Researcher: The target is UPF0358 protein LMOf2365_1087 from Listeria monocytogenes serotype 4b: MANKKIDHREEAVELLKQDAKRILQLIKVQMDNLTLPQCPAYEEVLDTQMYGLSREINFATRLGLIEPEEGKKLMSTLEKELSTLHELSMSKK

The starting nanobody, numbered sequentially along its chain, is: QLQLVESGGGLVQAGGSMRLSCAASRNVSDDSMGWHRQAPGKQRELVAKIFIEITIYADSVKGRFTISRDNTKNTVYLQMNSLKVEDTAVYYCAAKENSRSDPYWGQGTQVTVSS

Modeller: All structures and binding changes here are computed predictions, with no measurement to confirm them.

Researcher: The starting binder has no reliable pose, so its CDR2 residues T55 and I56 have no assignable partners. With T55W+I56Y, does it hold the target any differently?

Modeller: Its predicted hold is probably weaker. Two aromatic side chains still give no clear pose, so contacts cannot say why. The start remains the working design.

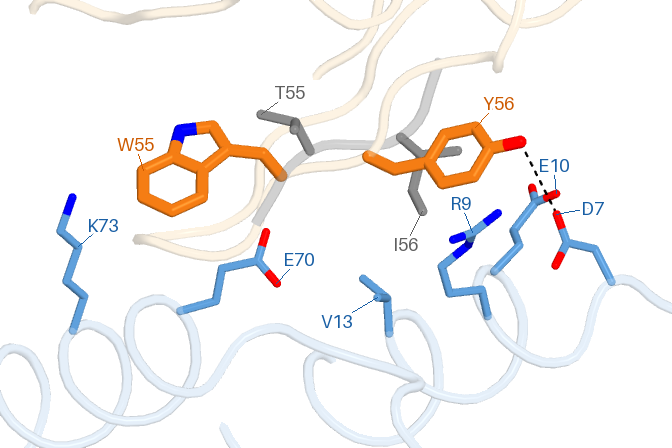
T55W+I56Y near target R9, E10, V13 and E70, with old side chains gray, new ones orange and target residues blue. The close-ups each come from a single predicted structure, whose polar contacts are dashed; some don't hold up in repeat predictions, and the text doesn't count them.

Researcher: I52P+I56V also changes CDR2 residues with no known partners. Does binding improve over the working design?

Modeller: No, predicted binding probably declines, and the placement stays uncertain. Proline may restrict the loop, but that is conjecture. Neither replacement is kept.

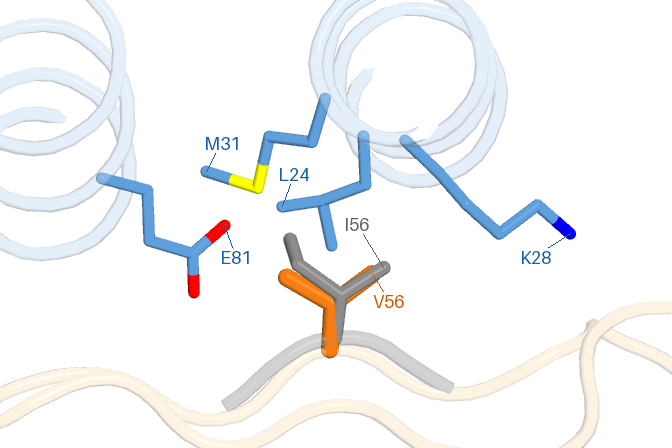
I56V near target L24, K28, M31 and E81, with the old binder laid onto the new pose.

Researcher: D30F+K96E changes CDR1 and CDR3, again with no earlier contacts to consult. Is it an improvement?

Modeller: Yes, a large predicted improvement, and it becomes the working design. A defined pose emerges, with binder F30 against target L24, T77 and E81. Binder E96 forms a salt bridge with target K17 and a backbone hydrogen bond with K21. The ring plausibly covers nonpolar helix surface while the charge reversal suits the lysines, though neither can take sole credit.

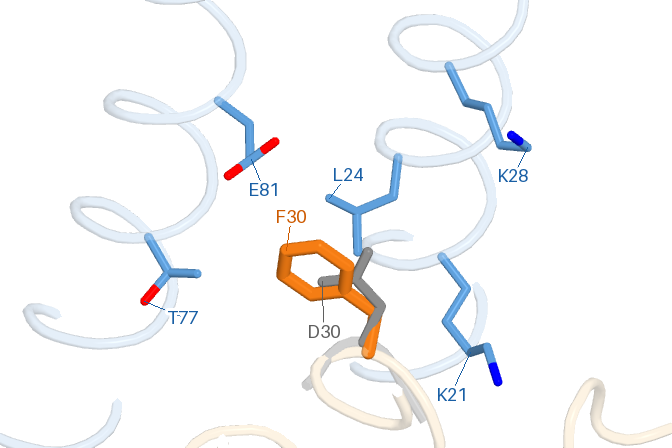
D30F beside target L24, T77 and E81.

Researcher: Binder D31, in CDR1, has no consistent target contact. Would D31Q outcompete the working design?

Modeller: No, it is predicted to lose by a wide margin, with no dependable pose. Direct contacts don't explain this. The aspartate may shape the loop, or attract the target's lysines from a distance.

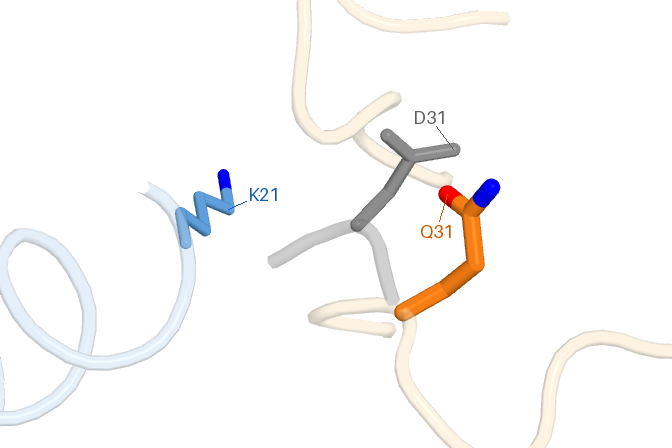
D31Q near target K21.

Researcher: In CDR2, T55 makes a backbone hydrogen bond with target R9, while S99 in CDR3 has no regular partner. Does T55D+S99I change the hold?

Modeller: Yes, the modelled hold weakens. Binder D55 keeps that bond and adds a salt bridge to R9, and binder I99 rests against target K21 and R22. Binder S32 and K49 also gain interactions with target K17 and E10, respectively. However, D55 sits near target E70, and that repulsion may offset the gains.

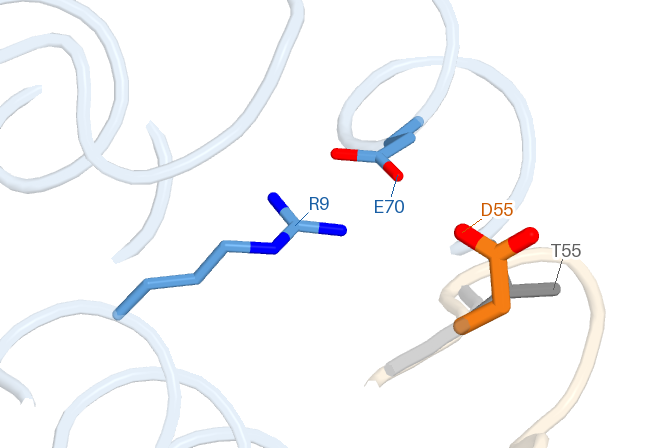
T55D with target R9 and E70.

Researcher: Binder I52 lies against target L74 and T77, and binder E96 engages target K17 and K21. Does I52L+E96Q improve on the working design?

Modeller: No, predicted binding declines sharply, and the pose becomes uncertain. Glutamine removes a charge facing the lysines, while leucine branches differently and may fit less well. Either could be responsible.

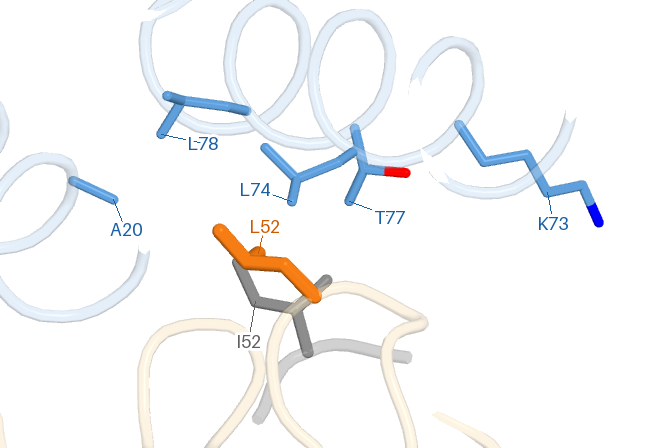
I52L among target A20, K73, L74, T77 and L78.

Researcher: Binder F30 covers target L24, T77 and E81, and F51 in CDR2 covers target K17, A20 and K21. Is F30N+F51D an improvement?

Modeller: No, a large predicted regression, leaving no trustworthy pose. Small polar groups probably cannot replace rings lying on leucine, alanine and the hydrocarbon stems of lysines, even when one offers a complementary charge.

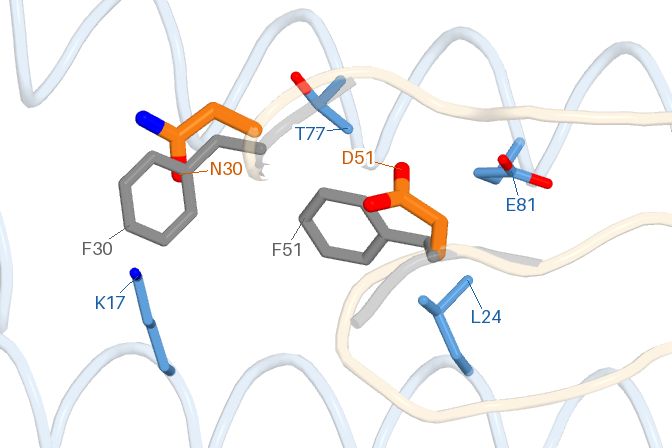
F30N+F51D near target K17, L24, T77 and E81, with the old binder laid onto the new pose.

Researcher: E53 in CDR2 leans on target K73 and forms a salt bridge with it. Would E53G outcompete the working design?

Modeller: Yes, the prediction is that it would, and it is carried forward. Binder G53 only grazes target E70 and K73. An exposed salt bridge can be worth little, and glycine may ease the loop's turn or remove repulsion from E70.

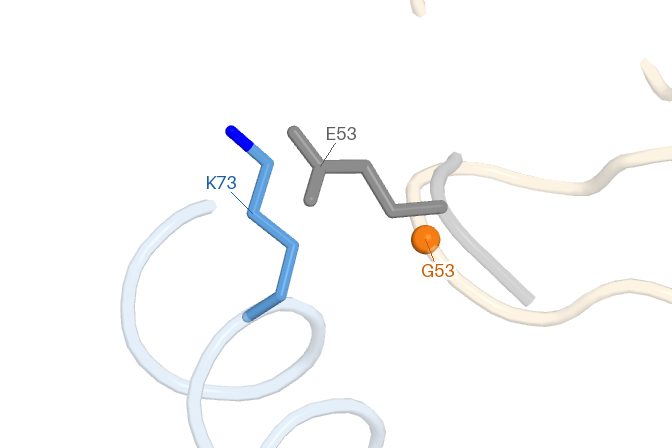
E53G beside target K73.

Researcher: S32 in CDR1 touches target K17, and I54 in CDR2 sits against target V13 and E70. Does S32T+I54L hold on any differently?

Modeller: Yes, it is predicted to hold better, and both replacements join the working design. Binder T32 just brushes target K17 and K21, while L54 keeps the same partners. Binder I56 loses contact with target R9, and binder E96 loses its hydrogen bond to target K21. The contacts don't explain the gain, though a subtly better fit might.

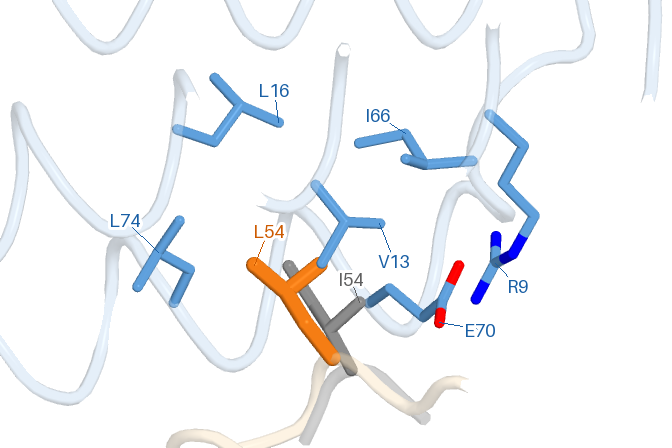
I54L among target V13, L16, I66, E70 and L74.

Researcher: Binder F51 rests on target K17, A20 and K21, and binder I56 on target E10 and V13. Does F51W+I56K improve binding?

Modeller: No, computed binding falls steeply. Binder W51 now meets target V13, L16, K17, A20 and L74, and binder K56 and K49 both form salt bridges with target E10. Despite these and other gains, binder I52 loses target T77, and binder T55 loses its bond to target R9. The bulkier ring may displace the loop, and lysine leaves the V13 contact that isoleucine supplied.

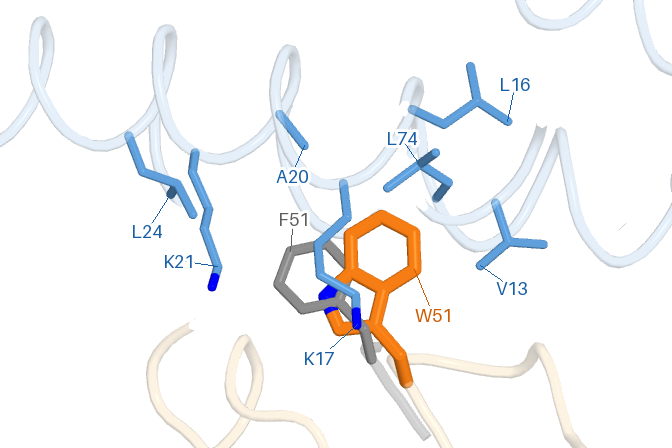
F51W among target V13, L16, K17, A20 and L74.

Researcher: Binder L54 contacts target V13 and E70, and binder E96 pairs with target K17. Does L54M+E96D represent an improvement?

Modeller: No, predicted binding is about level, so the working design stands. Binder M54 reaches target V13, L16, K17 and L74. The shorter D96 gives up the salt bridge and only skims target K21, while binder R100 gains a bridge to target E14. Gains and losses may cancel.

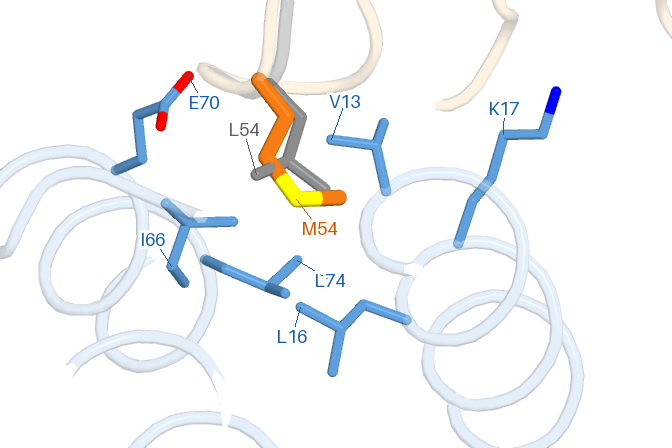
L54M among target V13, L16, K17, E70 and L74.

Researcher: Would F51V, replacing the ring that lies on target K17, A20 and K21, outcompete the working design?

Modeller: No, it is expected to lose heavily, and it has no convincing pose. This mutant isolates binder position 51, where valine is probably too short to span that stretch of helix.

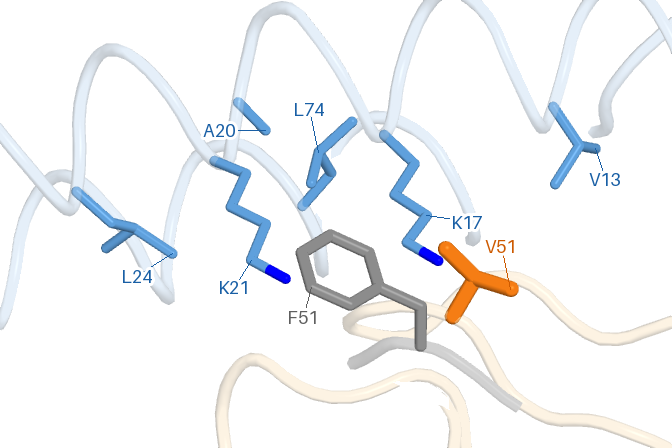
F51V near target K17, A20, K21 and L24.

Researcher: F51W+I56V changes that same ring and the isoleucine touching target E10 and V13. Does the hold differ?

Modeller: Yes, the predicted hold loosens. Binder W51 keeps phenylalanine's partners and adds target L24 and L74, while V56 keeps isoleucine's. Binder T55 and N98 gain hydrogen bonds to target R9 and K21, respectively. These additions don't account for a decline, but tryptophan may crowd the site, or valine may fill its place less well.

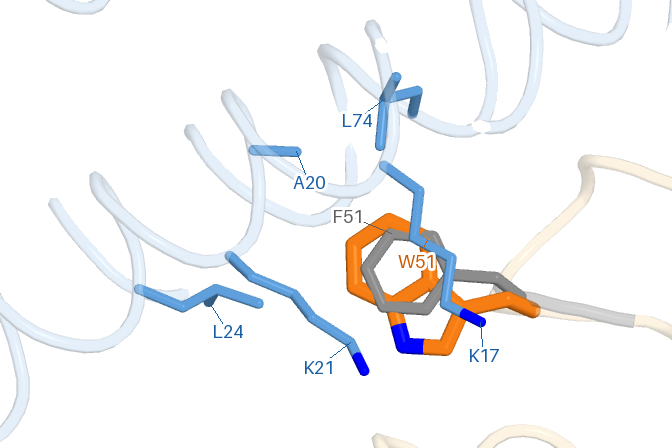
F51W with target K17, A20, K21, L24 and L74.

Researcher: Binder I56 still touches target E10 and V13, and binder S99 has no steady partner. Does I56V+S99D bind better than the working design?

Modeller: No, predicted binding declines. Binder V56 retains both partners, binder D99 hardly reaches target K21, and binder T32 settles against target K17. Binder D59 gains a salt bridge with target K5 but approaches the like charge of target D7. Valine's smaller size may matter, though it never appears without another replacement.

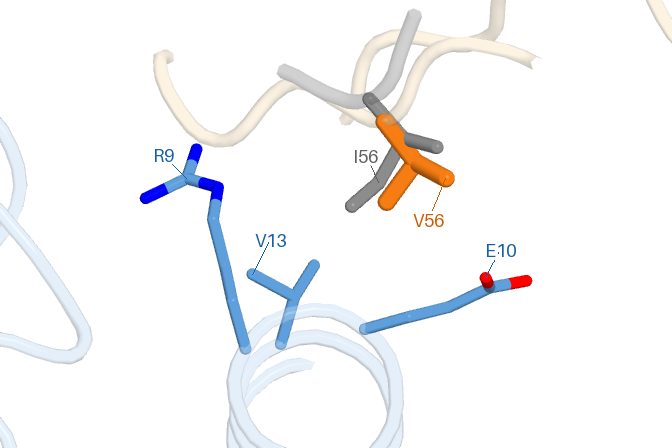
I56V beside target R9, E10 and V13.

Researcher: Which design is best overall?

Modeller: The one carrying D30F+S32T+E53G+I54L+K96E. It has a confidently modelled interface and is predicted to bind far better than the start: QLQLVESGGGLVQAGGSMRLSCAASRNVSFDTMGWHRQAPGKQRELVAKIFIGLTIYADSVKGRFTISRDNTKNTVYLQMNSLKVEDTAVYYCAAEENSRSDPYWGQGTQVTVSS

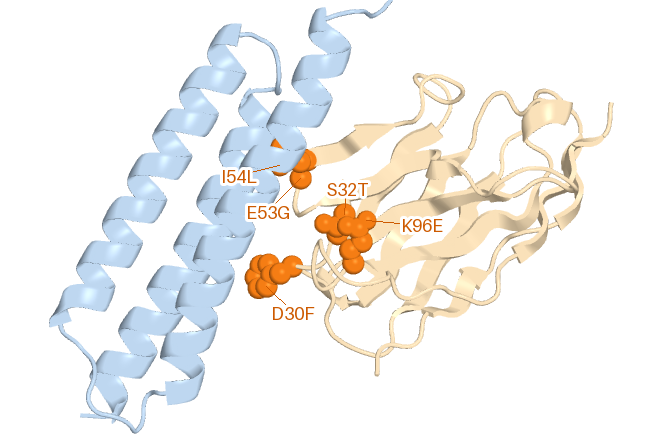
The final complex, with the target pale blue, the binder pale orange and side chains that differ from the start as orange spheres.

Researcher: What does this target want from a binder?

Modeller: The predictions favor nonpolar side chains laid across its helices. Binder F30 covers target L24, T77 and E81, and binder F51 covers target K17, A20 and K21. Aliphatic CDR2 residues extend that patch: I52 on target K73, L74 and T77, L54 on target V13 and E70, and I56 on target E10 and V13.

Around it, the favored design pairs binder E96 with target K17, binder K49 with target E14 despite nearby K17, and binder T55 with target R9 through a backbone hydrogen bond. It also prefers glycine at binder position 53 and aspartate at 31, although neither makes much contact.

The predictions argue most directly against valine at 51 and glutamine at 31. Paired replacements also caution against tryptophan at 51, polar substitutes for the rings, a neutral residue at 96, an acid at 55, and changing I52 or I56. Extra contacts alone do not ensure better predicted binding.